Target, a family 18 glycosyl hydrolase from unclassified Candidatus Frackibacter: MGYDYHWCGGSPGPIAPIYWLEDVIKYSLLEIPKEKLILGLPTYGYDWELESNNFAQALSYSEIMKLLSKYDVDYYWDEEAATSYFKYQSVEEEHIVWFENLKSIKKKLDLIRKYELGGVVFWRLGLEDERIWTEIEKGL

Starting minibinder, 91 residues: MKIVRVEGLSVVVDSEEDVDVEVKKLSENEYQSTFKYKGEARILILSSNAKRKLLSVEVNGAPAYISKEDDGTFYFSFNGKSPVTVTARVQ

A model of the two together, with the target as the first chain:
């Protein structure tokens, strides 16, 4: 399963950084034939409060797009992790949100092509950037 | 990704590539934003400001569907190929 590297109760960071996904794949291929290996990817994001010890709130792509429109935010792309994030200031404190969108998922799907894996599964339907399904239809 | 705010209207353009934007004030009650990028993007438009009432939104000259959120704001989202022109009329 390729998600929750940075989980909701841990420190902020990419949920499924591409470098960690690649390490998981390489390790799994020691025991599993490539055509039988299915890569699991997240479709959601986490919203961390930076000053409190609360668990991060899980957010759908749709909810994240609304946050981006609601707050004065700075959006960033973490090239090393191939994952999107942004920061915003609520009334109470600063937040950081790490999330998956078409850009991030396309780059992580390239691992399936690179290692000739059997396929992909997503956690979970209803949380995702719907454009990923068009990308899947183009072929892996 | 590009985020534009114009008189109580927010537009988020989630594109894989950089987004160029031009905003024009056509009148006191009419604003037009044109977004240019490669390929297709996910676009969300949100009425988030009580200062001005949003009367209508057009995307590339066609009327746009507006959904109401539980908190009374209006939004809609769509996938669009570049260029995308959003025209908002406010009161």
């Amino acid at each position: 399963m390729g998600y929750d590297y940075h989980w909701c109760g841990g420190s902020p960071g990419p949920i499924a950084p591409i470098y960690w996904l690649e390490d998981v794949i390489k390790y799994s291929l020691l025991e599993i034939p490539k055509e039988k290996l299915i890569l699991g990817l997240p479709t959601y994001g986490y919203d961390w409060e930076l000053e409190s010890n609360n668990f991060a709130q899980a957010l759908s792509y749709s909810e994240i797009m609304k946050l981006l429109s609601k707050y004065d935010v700075d959006y960033y792309w973490d090239e090393e992790a191939a994952t999107s994030y942004f920061k915003y200031q609520s009334v109470e404190e600063e937040h950081i949100v790490w999330f998956e969108n078409l850009k991030s998922i396309k780059k992580k799907l390239d691992l399936i092509r690179k290692y000739e894996l059997g396929g992909v599964v997503f956690w979970r339907l209803g949380l995702e950037d719907e454009r990923i399904w068009t990308e899947i239809e183009k072929g892996l | 990704m590009k985020i534009v705010r114009v008189e109580g209207l927010s537009v988020v353009v989630d594109s894989e590539e950089d987004v160029d934007v031009e905003v024009k004030k056509l009148s006191e009650n009419e604003y037009q934003s044109t977004f240019k990028y490669k390929g297709e993007a996910r676009i969300l438009i949100l009425s988030s400001n009580a200062k001005r009432k949003l009367l209508s939104v057009e995307v590339n000259g066609a009327p746009a569907y507006i959904s109401k959120e539980d908190d009374g704001t209006f939004y809609f989202s769509f996938n669009g190929k570049s260029p995308v022109t959003v025209t908002a009329r406010v009161q």

The binder lays its strands against the target helix bearing Y61, M65, K66, L68 and S69, and also reaches target N101, K106 and R131. All structures and binding outcomes here come from computation, not measurement. Each step edits the baseline, the best design so far.

Could R5K+L44Y+L46R cost the binder some grip? All three sit on strands: R5 hydrogen-bonds to the backbone of target L68, S69 and Y71, L44 packs on target M65 and K66, and L46 on S69.

Prediction: No, the grip tightens, and this becomes the baseline. K5 keeps the backbone bonds, Y44 touches M65, and R46 touches S69. The backbone of binder E40 gains a bond to target R131, which may help, but no single edit can be credited.

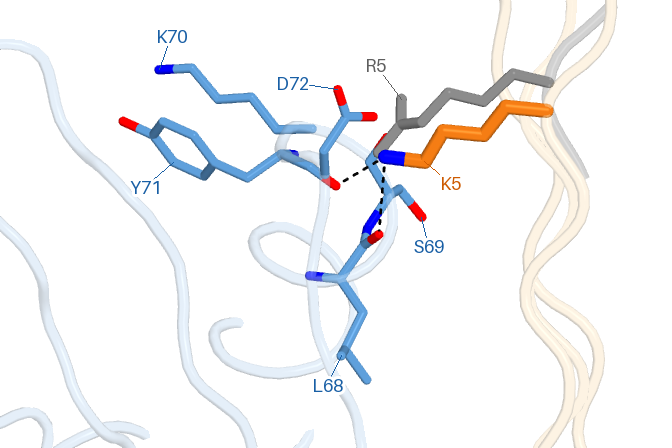
R5K beside target L68, S69 and Y71, with the old side chain gray, the new one orange and target residues blue. Dashes in these pictures mark polar contacts in a single prediction; the discussion ignores those that don't recur across predictions.

If the binder carried V12A+E16D, would binding strengthen? Strand residue V12 rests on target L68 and S69. Loop residue E16 touches target L102 and forms a salt bridge with K106.

Prediction: No, it would weaken. The binder docks differently, with A12 on target F55 and D16 lacking a steady partner. The shorter side chains may not reach their former contacts.

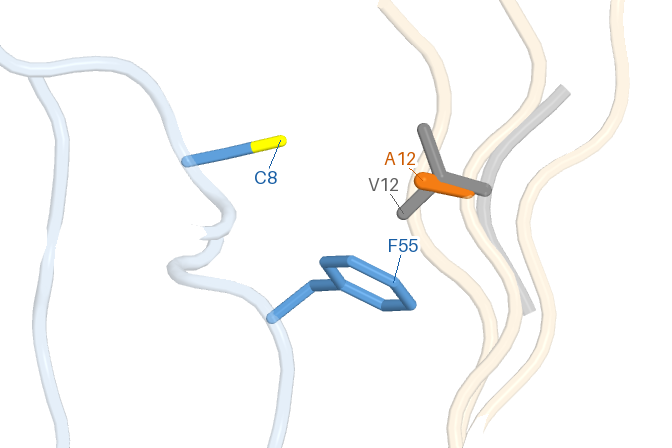
V12A with target C8 and F55, the old binder overlaid on the new pose.

Is D14H+E16Q+S77G a gain-of-affinity change? Strand residue D14 hydrogen-bonds to target Y61 and N101, and holds R131 through a salt bridge and a backbone bond. E16 pairs with target K106, while S77 grazes R131.

Prediction: No, affinity falls sharply, and no reliable pose emerges. Removing two acids that face positive target residues is a plausible cause.

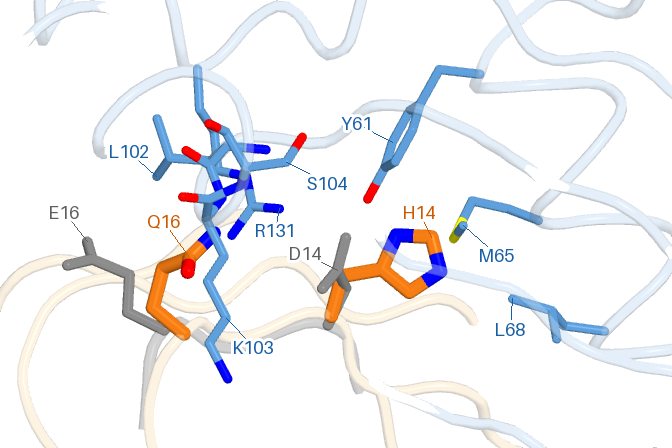
D14H and E16Q on the baseline pose, near target Y61, L102, K103 and R131.

Could D14S+E40I+A41W loosen the grip? All three positions meet target R131: D14 by its salt bridge, loop residue E40 by its backbone, and A41 only faintly.

Prediction: Yes, severely, leaving the binder's placement uncertain. Serine cannot replace the aspartate's charge, though the other edits may also contribute.

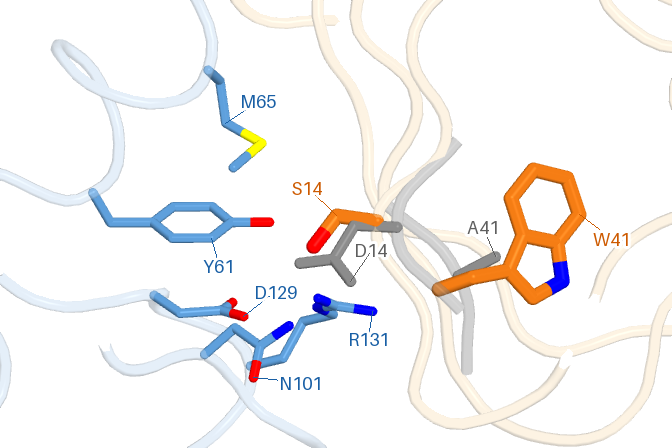
D14S and A41W on the baseline pose, near target Y61, N101 and R131.

Would K5I+S15T make binding stronger? K5 bonds to the backbone of target L68, S69 and Y71, and loop residue S15 brushes R131.

Prediction: No, it would be far weaker, with no dependable pose. Arginine and lysine can both donate hydrogen bonds to carbonyls at a helix end. Isoleucine's side chain cannot, which probably matters, although S15T is not tested alone.

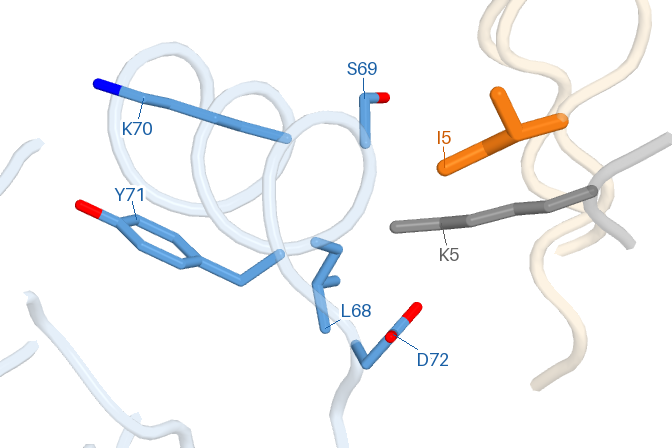
K5I on the baseline pose, beside target L68, S69 and Y71.

Does E16R+E69Q raise affinity? Binder E16 pairs with target K106. Binder E69, on a strand, pairs with target K66 and hydrogen-bonds to S62.

Prediction: No, it lowers affinity greatly, and the docking is unresolved. Both salt bridges lose their acid, and R16 would probably be repelled by the target's lysines.

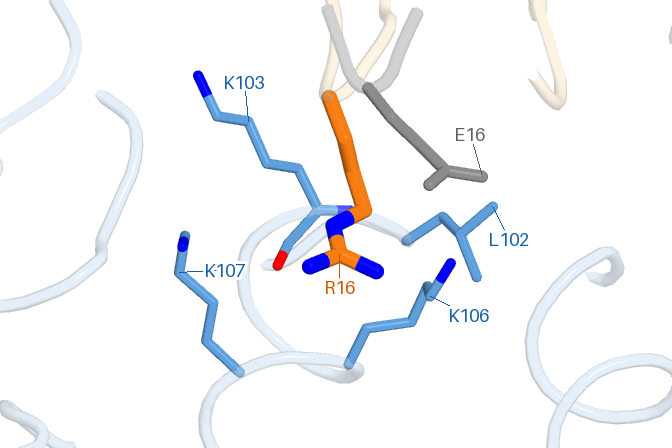
E16R on the baseline pose, near target K103, K106 and K107.

Could S10E+D71T cost some grip? Strand residue S10 hydrogen-bonds to the backbone of target S69, and the binder's loop residue D71 touches target K66.

Prediction: Yes, a great deal, and no convincing pose remains. Glutamate is larger than serine and lacks its hydroxyl donor, so it may fit poorly here. Losing the acid near K66 could also hurt.

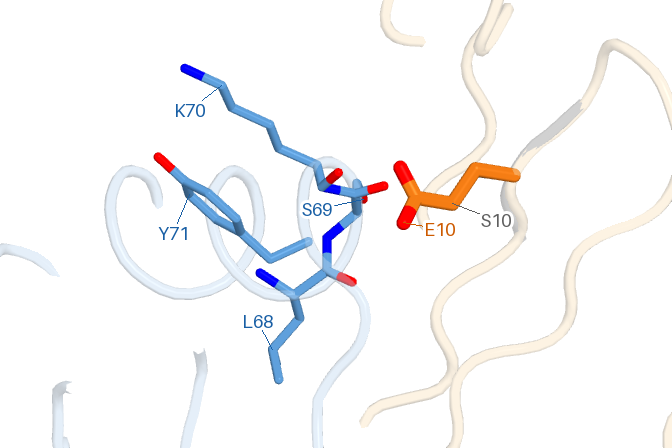
S10E on the baseline pose, beside target L68, S69 and K70.

With M1R, would the binder hold more strongly? Its first residue, M1, nestles against target M65, L68 and Y75.

Prediction: No, far more weakly, with no trustworthy pose. This lone edit suggests that the largely hydrophobic patch suits methionine much better than a bulkier, charged side chain.

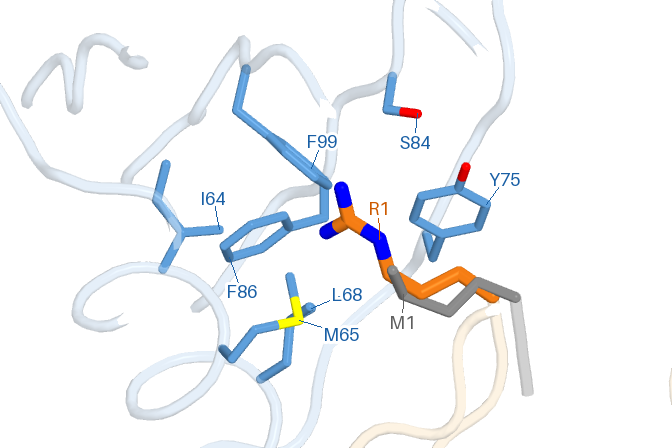
M1R on the baseline pose, among target M65, L68, Y75 and F99.

Is A41G+R42Y+V90I a gain for affinity? A41 skims target R131, while its strand neighbor R42 packs on target Y61 and R131 despite the like charge. V90 has no steady target contact.

Prediction: No, affinity drops. Y42 keeps both packing partners, G41 still skims R131, and I90 stays uninvolved. Binder E40 loses its backbone bond to R131, but the contacts do not clearly explain the decline.

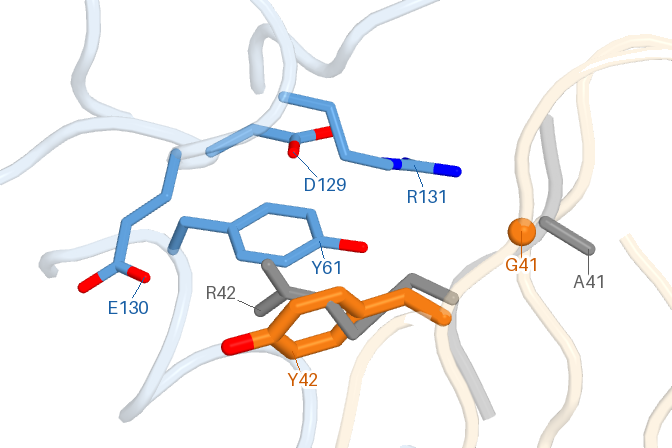
R42Y and A41G near target Y61, D129 and R131.

Could V12A alone loosen the grip? The valine lies against target L68 and S69.

Prediction: Yes, drastically, and the pose becomes unreliable. Both designs carrying A12 fare poorly, so valine's extra bulk probably helps seat the strand on the helix.

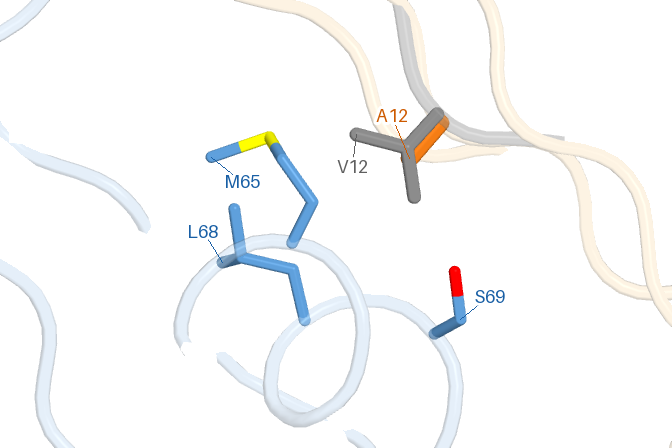
V12A beside target M65, L68 and S69.

If the binder carried S10T, would binding get stronger? S10 touches target S69 and bonds to its backbone.

Prediction: No, it would weaken. T10 still touches S69 but loses the bond, and binder R42 leaves target Y61. The added methyl may misalign the hydroxyl, consistent with a spot that prefers a small donor.

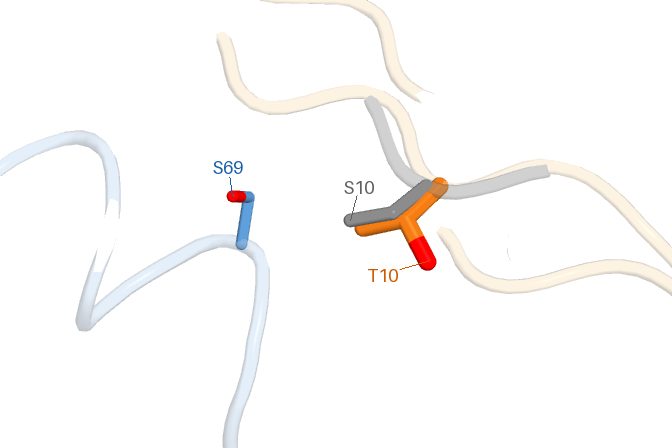
S10T beside target S69.

Does I3F+D14E+R42N improve affinity? Strand residue I3 packs on target L68, D14 links target Y61, N101 and R131, and R42 leans on Y61 and R131.

Prediction: No, affinity plunges, and the binder cannot be placed reliably. Keeping an acid at 14 is not enough in this combination. Its extra length, the ring at 3 or the shorter side chain at 42 could be responsible.

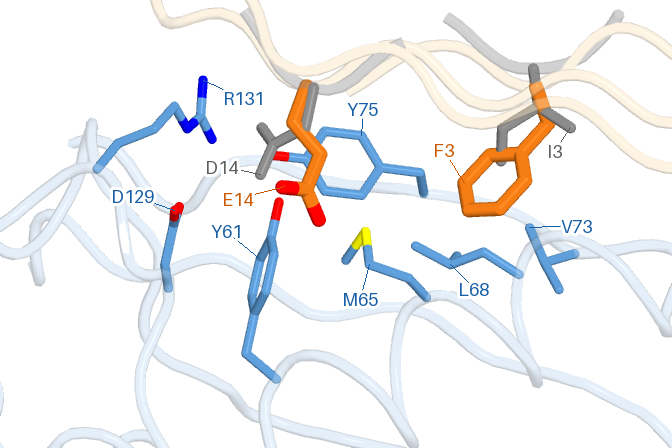
D14E and I3F on the baseline pose, near target Y61, L68 and R131.

Could M1F cost the binder grip? M1 fills the patch formed by target M65, L68 and Y75.

Prediction: Yes, heavily, with no credible pose. Since both arginine and phenylalanine do badly, the patch seems to need methionine's slim, flexible shape, and hydrophobicity alone is insufficient.

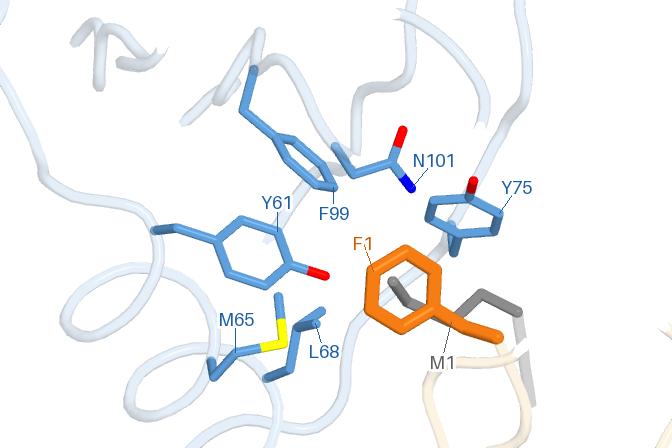
M1F among target M65, L68, Y75 and F99.

Would R42F+E69D strengthen binding? R42 touches target Y61 and the like-charged R131. Binder E69 engages target S62 and K66.

Prediction: Yes, it would, and this becomes the baseline. F42 packs on Y61, M65 and R131, while D69 keeps the K66 salt bridge without the S62 bond. Binder Y44 adds contacts with target K66 and S69. A neutral ring beside R131 may help, but the Y42 design lost ground, so charge removal guarantees nothing, and neither edit is isolated.

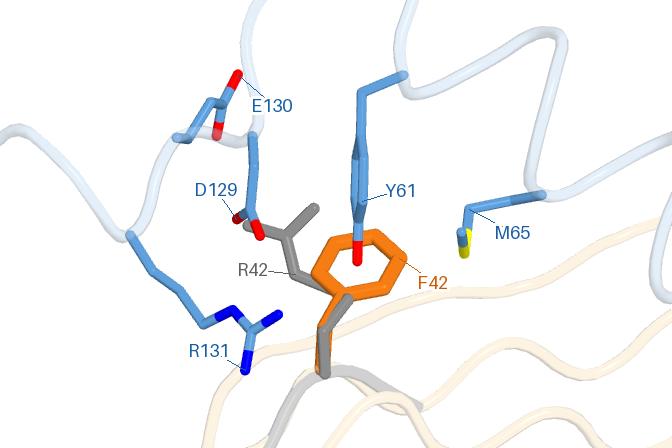
R42F near target Y61, M65 and R131.

Is I3L+D14N+E16G a gain-of-affinity change? I3 touches target L68, and D14 and E16 form salt bridges with target R131 and K106.

Prediction: No, affinity is greatly reduced, and the pose is in doubt. Asparagine keeps aspartate's shape without its charge, and glycine has no side chain to offer, so the missing salt bridges are likely contributors.

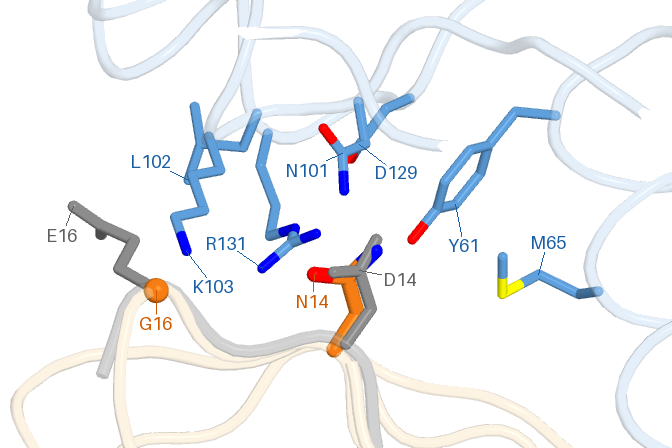
D14N and E16G on the baseline pose, near target Y61, N101, L102 and R131.

Could E16K+F42I+D71S loosen the grip? Binder E16 and D71 pair with target K106 and K66, respectively, and F42 covers target Y61, M65 and R131.

Prediction: Yes, markedly, with no settled pose. K16 would face a like charge, S71 cannot form a salt bridge, and I42 lacks a ring. Any of these could contribute.

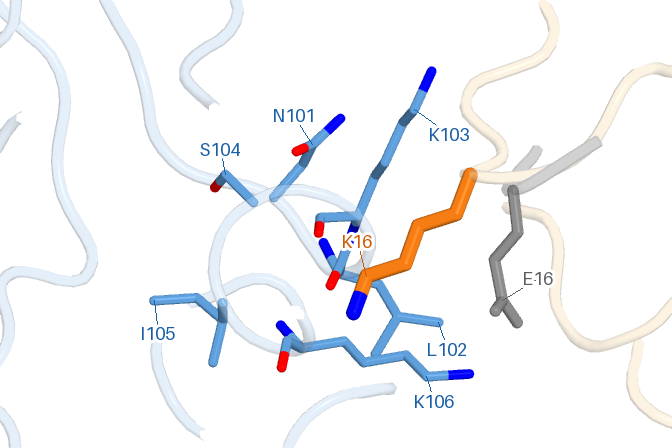
E16K on the baseline pose, near target L102, K103 and K106.

If the binder carried A41Q, would binding get stronger? A41 sits on a strand, just grazing target R131.

Prediction: Yes, it would, and the edit joins the baseline. Q41 makes no steady target contact, so the effect looks indirect. Binder F42 moves from target Y61 and M65 toward L102 and T134, and its backbone bonds to R131 as the E40 bond disappears.

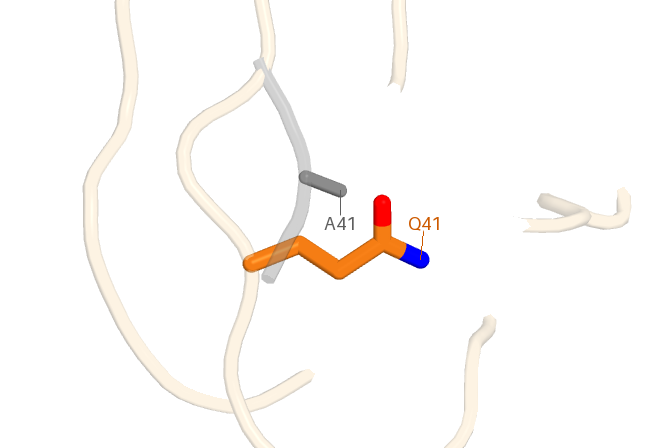
A41Q, with the old binder overlaid on the new pose and no target residue close enough to draw.

The best design overall carries R5K+A41Q+R42F+L44Y+L46R+E69D. It has a confidently modelled interface and is predicted to bind far better than the start.

Final sequence: MKIVKVEGLSVVVDSEEDVDVEVKKLSENEYQSTFKYKGEQFIYIRSSNAKRKLLSVEVNGAPAYISKDDDGTFYFSFNGKSPVTVTARVQ

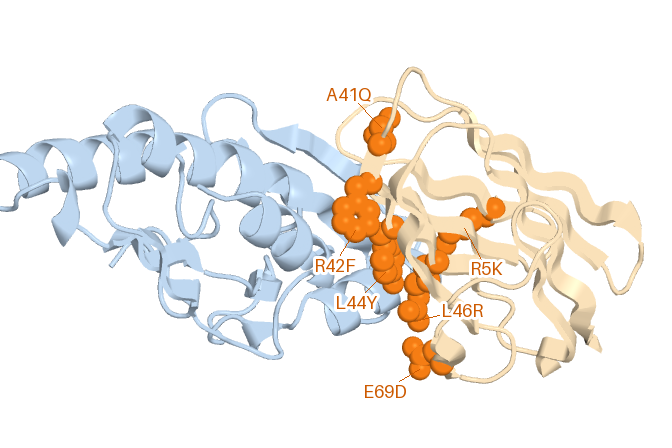
The final complex, with the target pale blue, the binder pale orange and side chains changed from the start as orange spheres.

For this target, the predictions favor well-fitted hydrophobic side chains around target L68: methionine at binder position 1, isoleucine at 3 and valine at 12. They also favor a positive hydrogen-bond donor at 5, where the final lysine bonds to the target backbone and pairs with D72. Binder D14 ties together target Y61, N101 and R131, and binder E16 pairs with K106. Every design altering either acid loses ground, though always alongside other edits.

In the final model, binder F42 and Y44 both pack on target R131, with Y44 also covering Y61 and M65, while binder R46 and S48 hydrogen-bond to target S69. Glutamine is favored at binder position 41 without a steady contact of its own.

Single edits argue against arginine or phenylalanine at binder position 1, alanine at 12 and threonine at 10. Combined edits suggest avoiding a hydrophobic residue at 5, or stripping the acids that face the target's lysines and arginine.